# Changing a minibinder against a Vulcanisaeta DUF779 protein

The target was a DUF779 domain-containing protein from Vulcanisaeta: MLNVSVEFGDDVKELIKNMKEKYGDIIIILGHGCCSPTEPQIYRASDFIVGSDYVEVGRVDDVPFYIERNLAESYNGWVLTLRVEPLNGAVDDSFSLDVLEGVRLRLGFKAMKVSLSKNLSMKLPQ

The starting design was a helical minibinder of 70 residues: SRAADEFASELRRVEAQMHNANARQLVELAARARRILEKYGSPEFIRRNPKLYEKGQLFYRRVLRAVAAN

Folding the sequences together gives this model.
Amino acid sequence: MLNVSVEFGDDVKELIKNMKEKYGDIIIILGHGCCSPTEPQIYRASDFIVGSDYVEVGRVDDVPFYIERNLAESYNGWVLTLRVEPLNGAVDDSFSLDVLEGVRLRLGFKAMKVSLSKNLSMKLPQ
Amino acid sequence: SRAADEFASELRRVEAQMHNANARQLVELAARARRILEKYGSPEFIRRNPKLYEKGQLFYRRVLRAVAAN
Repeated sequence: MLNVSVEFGDDVKELIKNMKEKYGDIIIILGHGCCSPTEPQIYRASDFIVGSDYVEVGRVDDVPFYIERNLAESYNGWVLTLRVEPLNGAVDDSFSLDVLEGVRLRLGFKAMKVSLSKNLSMKLPQ
Repeated sequence: SRAADEFASELRRVEAQMHNANARQLVELAARARRILEKYGSPEFIRRNPKLYEKGQLFYRRVLRAVAAN
């Protein structure tokens, strides 16, 4: 069983609420290849077919967050954090819907439990 | 503008479909991205939307890199 959870920042919850009103059904995707594996993307649900290679790791306001299976397994034992980072006019080559709103989702990580700094078995996911 | 919105939407669909694309499908997506750039590549569109068109060209280069990696 995959042991991953997601913390959606308040800024992300607000962004997703506003984007649902503007674009309708949307999804959050983290994969590889054409898209940076370290940054999530937001698309209309109609533009993305969720295949068996993607797993849902979290959800905000009925908007699912999918991660490619092998990548999701590499995050096993971590809490993934999402926050909003403004682009401030920087050029971004993605057509992700958050980029249209002038922002970017930023993925972060933290340990699933509060622990002393001496837990040497823990690795930061890539 | 409507044309700018359509350009962005067409490329967004290409980007979304790359997530599930195999090597053959990536080649087809690259051809589609090229056709979109050609469809909207008039001097007038580029003058009115220079940063948006540049973004499309940068995206197309990324699609080509994805094809080469597979």

The site had two main parts. On one side, a target loop carried V91, D92, D93, S94 and F95. On the other, the target's Q41 and Y43 lay near F48, Y54 and a loop containing C34 and C35. Binder helix 1 spanned both parts, while helix 4 ran along the F95 loop.

Every verdict on binding came from a predicted interface, so structures and outcomes alike were computed, not measured. Each trial changed the best design so far, called the parent.

## Around the target's F95 loop

Trial 1 made the change R12F in helix 1. The arginine had rested against target Y43, F95 and L97 and hydrogen-bonded to the F95 backbone. This variant underperformed the parent in silico. It could not be placed reliably on the target, so its contacts were unknown, but a phenylalanine side chain cannot supply arginine's polar interactions, which may have mattered.

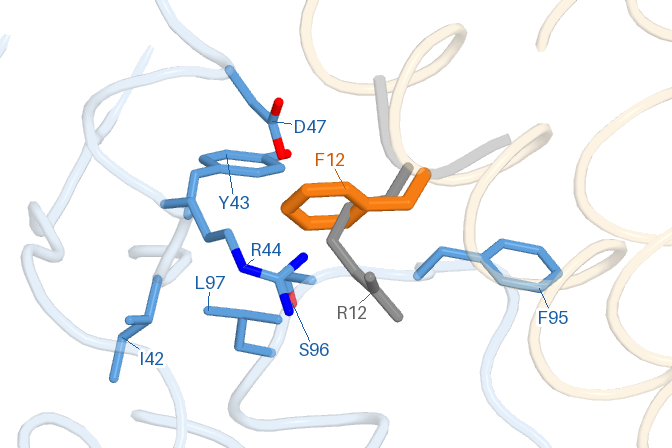
R12F is shown near target Y43, D47, F95 and L97, with the old side chain gray, the new one orange and target residues blue. Throughout, dashed lines are the polar contacts of just the one model drawn; a bond that most other predictions lack is treated as absent in the text.

Trial 2 combined L11R, L58I and F59Y. Binder L11 and F59 had both leaned on target F95, while L58 had only grazed target V91 and D93. The combination was predicted to be very harmful, and no dependable binding arrangement emerged. Adding a charge and a hydroxyl beside the nonpolar F95 ring was a plausible cause, though no single change could be blamed.

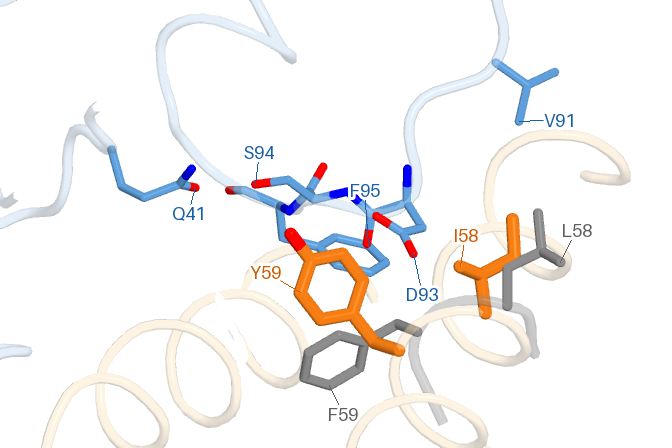
F59Y and L58I are shown near target V91, D93 and F95, with the variant laid onto the parent's pose.

Trial 3 tested K55L in helix 4, where lysine had contacted target D93 and F95 and hydrogen-bonded to the S94 backbone. The change was predicted to be helpful and was carried forward. Leucine gave up that bond but nestled against target D92, D93 and F95, while binder F7 gained contact with F95 and binder L58 with target V91. A compact nonpolar side chain probably seated the helix better on this loop.

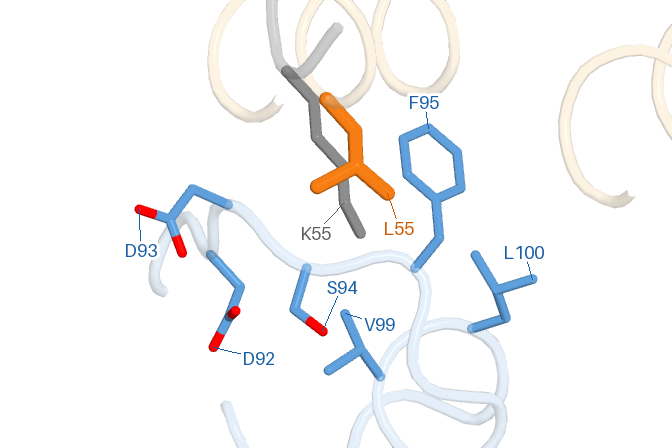
K55L is shown with target D92, D93, S94 and F95.

Trial 4 applied F7L to the helix 1 ring that now touched target F95. In silico, the variant performed about as well as the parent, which was retained. L7 made no lasting contact with the target, but binder L52 came against F95 and may have compensated.

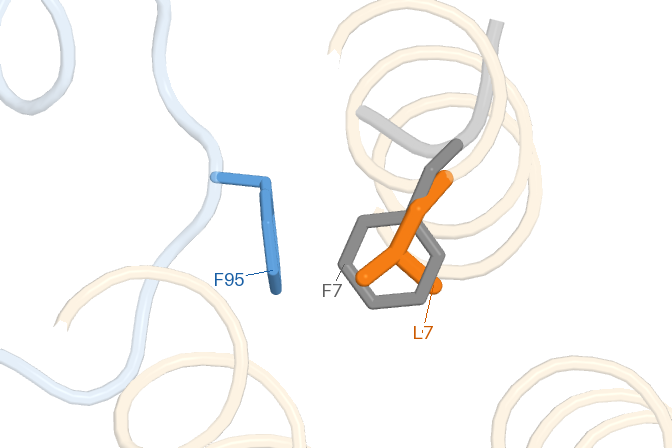
F7L is shown beside target F95.

Trial 5 tried L11M, at another helix 1 position lying against target F95. The variant outperformed the parent in silico and replaced it. Methionine kept the same partner, and binder R62 lost its packing against target D93, so the contacts did not explain the gain. The flexible, unbranched side chain may simply have fitted the ring more comfortably.

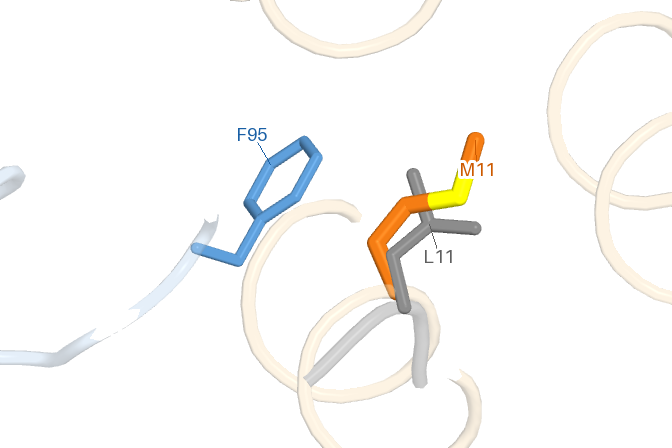
L11M is shown beside target F95.

## The cysteine loop and the polar centre

Trial 6 introduced A66E near the end of helix 4, where alanine had sat against target C34. The change was predicted to be harmless, but brought no advantage and was not kept. Glutamate only brushed target G33 and C34, and binder R62 regained its packing against target D93. This edge position probably left the charge exposed to water.

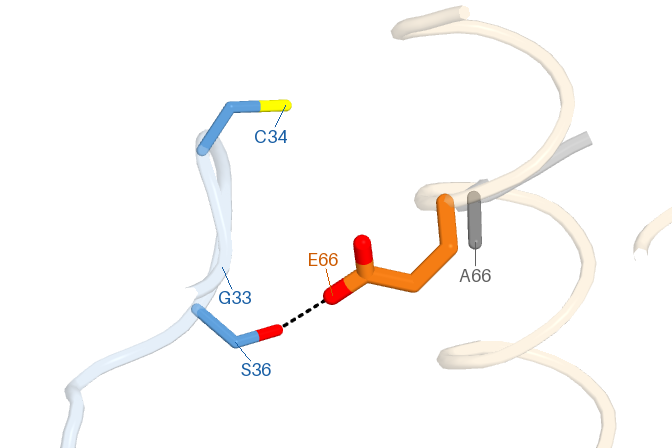
A66E is shown with target G33, C34 and S36.

Trial 7 made M18Q in helix 1, replacing a methionine that had also touched target C34. The variant underperformed in silico. Glutamine scarcely reached target C35, although binder E15 gained a hydrogen bond to target Y43. The amide was probably a poorer partner for the cysteine loop than a nonpolar side chain of similar length.

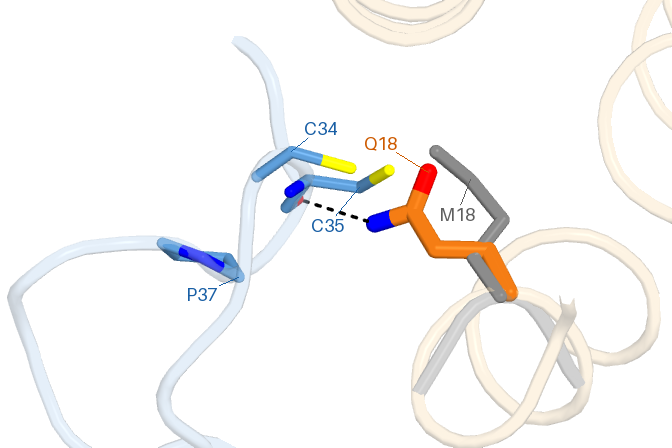
M18Q is shown with target C34, C35 and P37.

Trial 8 tested E15D in the middle of helix 1. Glutamate had hydrogen-bonded to target Q41, S94 and the F95 backbone while lying against Y43 and S94. The change was predicted to be harmful. Aspartate bonded to target Y43, S94 and the F95 backbone, but its neighbours were disturbed. Binder A8 lost contact with F95, and binder R12 lost its Y43 contact and F95 hydrogen bond, despite gaining a salt bridge to target D47. With charge unchanged, the shorter reach probably forced the helix to shift.

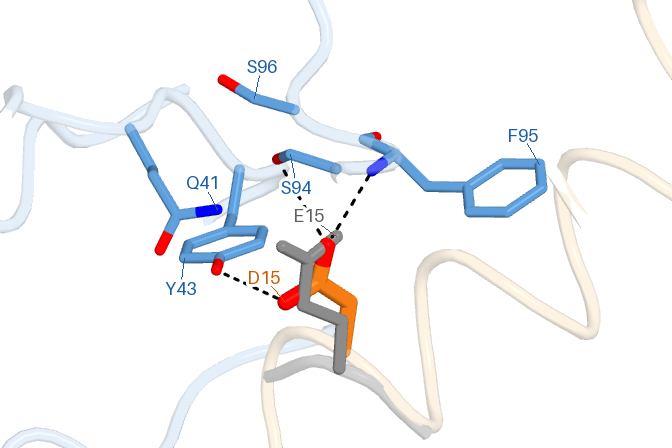
E15D is shown with target Q41, Y43, S94 and F95.

## Both flanks of the F95 loop

Trial 9 placed L52W in helix 4, where leucine had only skimmed target F95 and L100. The variant underperformed the parent in silico. Tryptophan made fuller contact with both residues, so the contacts alone did not account for the result. Accommodating its bulk may have cost more than the extra packing returned.

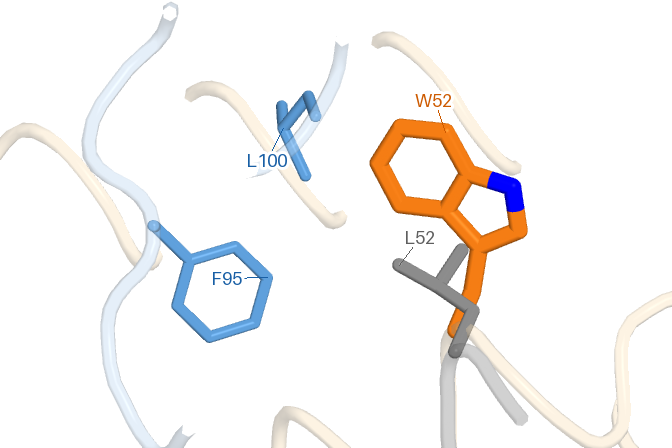
L52W is shown with target F95 and L100.

Trial 10 combined R12E, E15D and L26M. Binder R12 had engaged target Y43, F95 and L97, E15 had bonded to target Q41, S94 and F95, and L26 in helix 2 had lacked a consistent partner. Together the changes were predicted to be very harmful, and the binder's placement became uncertain. E15D had already underperformed alone, and reversing the charge at position 12 may have added repulsion from target D47, but the separate contributions were unresolved.

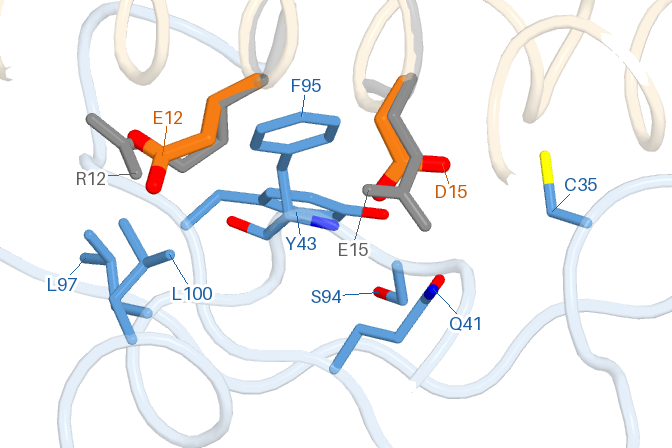
R12E and E15D are shown near target Q41, Y43, S94 and F95, with the variant laid onto the parent's pose.

Trial 11 made L58V in helix 4, where leucine had rested on target V91 and D93. This change was predicted to be harmless, and the parent stayed. Valine kept only D93, and binder R65 lost its salt bridge to that residue, while binder K51 gained a hydrogen bond to the target G89 backbone. The gains and losses apparently balanced.

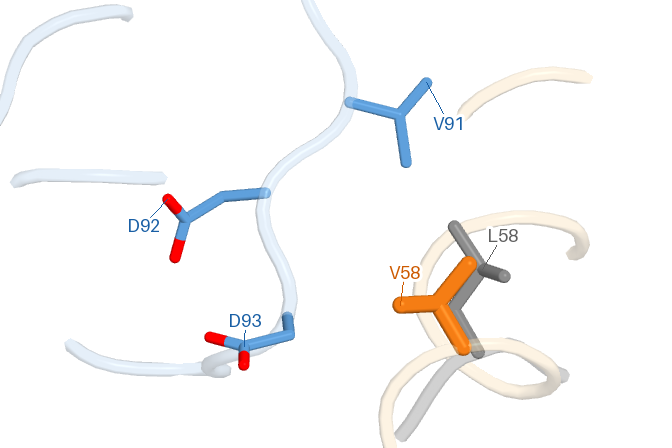
L58V is shown with target V91, D92 and D93.

## The aromatic patches at F48 and F95

Trial 12 tested H19V toward the end of helix 1. Histidine had touched target C35, Y43 and F48 and hydrogen-bonded to Q41 and Y43. The variant underperformed by a wide margin in silico. Valine contacted only target F48 and Y54 and made neither bond. Its short, branched side chain probably left much of the ring's space unfilled.

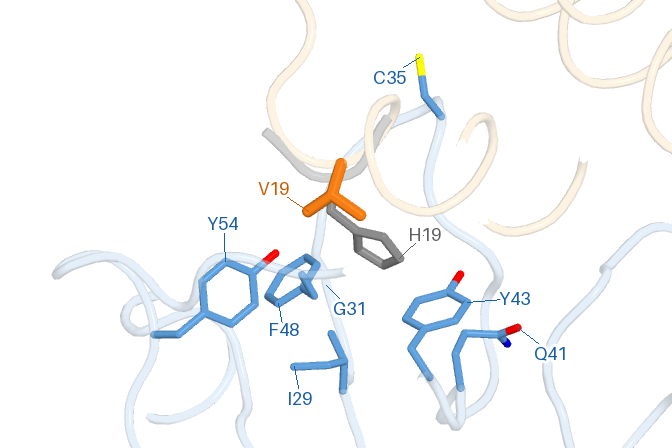
H19V is shown with target Q41, Y43, F48 and Y54.

Trial 13 brought together F7Y, K51Y and G56E. Binder F7 had lain against target F95, while K51 and G56 had made glancing contact with target G89 and F95, respectively. The set was predicted to be very harmful and yielded no trustworthy model of the complex. Replacing glycine with a larger, charged residue could have crowded F95, although either tyrosine might also have contributed.

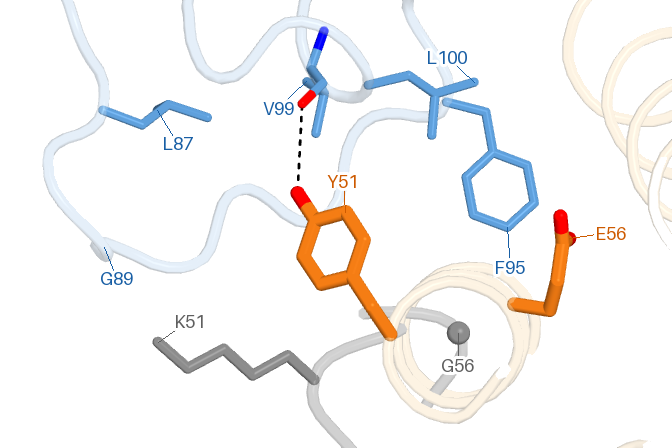
K51Y and G56E are shown with target G89, F95, V99 and L100.

Trial 14 made L55Y, at a leucine then in contact with target D92, D93, S94 and F95. In silico, the variant greatly underperformed the parent. Tyrosine kept F95 but exchanged the other partners for target V91 and V99. Taken with K55L, this suggested that the position suited a medium-sized nonpolar side chain better than either a long charged one or a bulky ring with a hydroxyl.

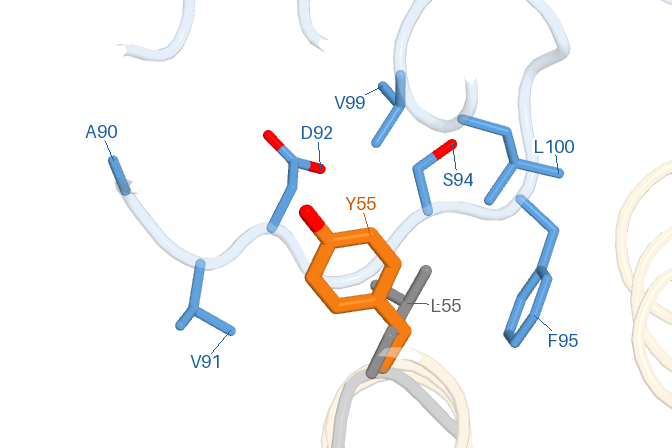
L55Y is shown with target V91, D92, F95 and V99.

Trial 15 tried H19F, replacing the histidine that touched target C35, Y43 and F48 and bonded to Q41 and Y43. The change was predicted to be helpful, and the variant became the parent. Phenylalanine lost those hydrogen bonds but settled among target I29, G31, S36, P37, Q41, Y43 and F48. Binder E15 also gained bonds to target Y43 and the S96 backbone. Alongside H19V, this implied that filling the pocket with a ring mattered more than histidine's polar atoms, and that being nonpolar was not enough.

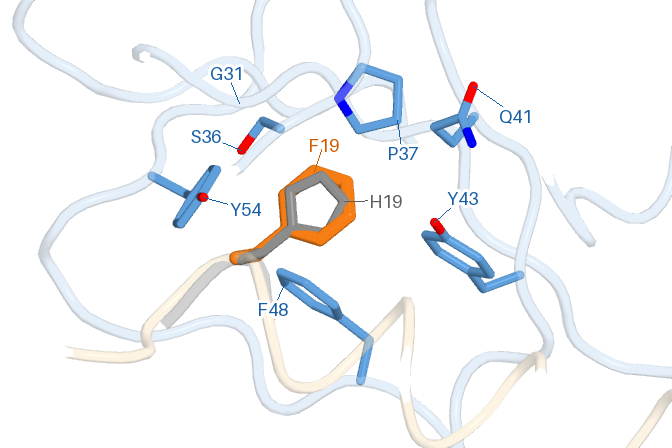
H19F is shown with target G31, S36, P37, Q41, Y43 and F48.

## The rim and the surface beside D47

Trial 16 introduced A69G near the binder's C terminus, where alanine had touched target C34. It was predicted to be harmless and was not adopted. Glycine had no persistent contact with the target, suggesting that the methyl group at this edge had contributed little.

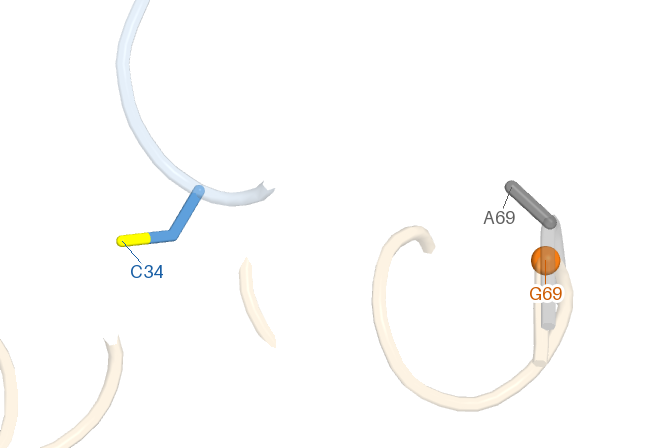
A69G is shown beside target C34.

Trial 17 combined N20H, E54L and A66L. Binder N20 had lightly touched target F48, I49 and Y54, binder E54 had leaned on target V91, and A66 had met target C35. The variant outperformed the parent in silico, and all three changes were kept. H20 lay against target F48 and Y54 and hydrogen-bonded to the I49 backbone. Binder L54 retained V91, L66 only grazed the target cysteines, and binder R12 gained a salt bridge to target D47. Both histidine's aromatic packing and a nonpolar partner for V91 were plausible benefits, but neither was tested alone.

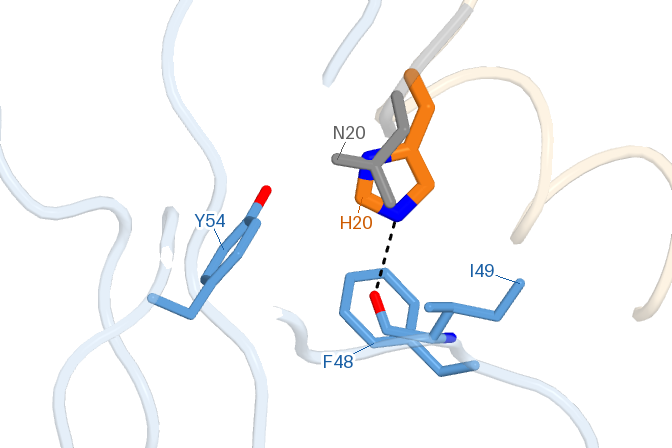
N20H is shown with target F48, I49 and Y54.

Trial 18 applied R12F to this parent. Arginine had contacted target Y43, F95 and L97 and paired with D47, though it also sat near the positive target R44. The change was predicted to be very harmful. Phenylalanine lay against target F95, S96, L97 and L100, leaving Y43 and D47. Binder F7 and A8 lost contact with F95, and binder E15 lost its bond to the S96 backbone. Consistent with trial 1, a ring apparently could not replace arginine's combination of reach and polarity.

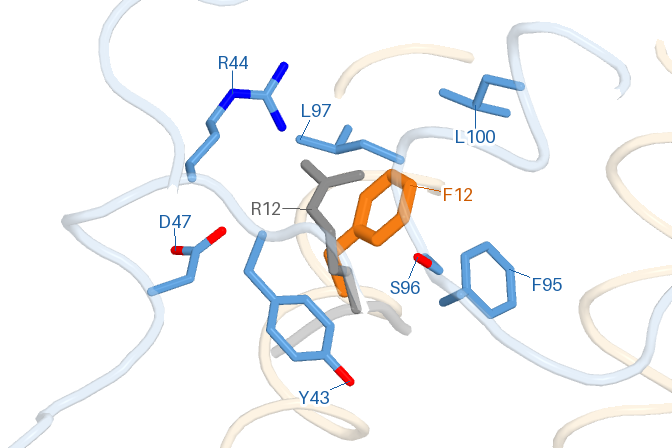
R12F is shown with target Y43, R44, D47, F95, L97 and L100.

## The whole interface

The best design came from trial 17 and far outperformed the start in silico. It carried L11M, H19F, N20H, E54L, K55L and A66L.

Its sequence was: SRAADEFASEMRRVEAQMFHANARQLVELAARARRILEKYGSPEFIRRNPKLYLLGQLFYRRVLRLVAAN

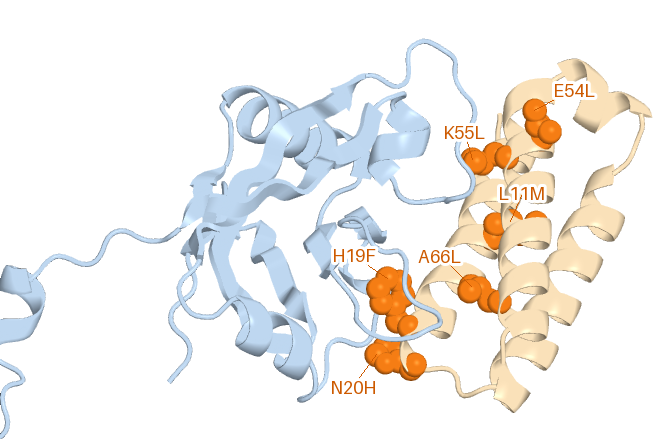
The final complex is shown with the target pale blue, the binder pale orange and side chains that differ from the start as orange spheres.

The predictions favored a binder that enclosed target F95 in nonpolar side chains, supplied here by F7, A8, M11, L55 and F59, with methionine preferred at 11 and leucine at 55. Along helix 1, they favored arginine at 12, the full reach of glutamate at 15, methionine over glutamine at 18, and phenylalanine at 19 to fill the pocket beside target Y43 and F48. Histidine at 20 and leucines at 54 and 66 were supported only as a group. Binder R62 and R65 paired with target D93 in the model, but were never changed.

Binder positions 7, 58, 66 and 69 tolerated the single changes tried. The predictions argued against phenylalanine at 12, shorter side chains at 15 or 19, and large rings at 52 or 55, even where these added contacts. Less certainly, since the evidence came from combined changes, they also argued against placing new charges or hydroxyls around target F95.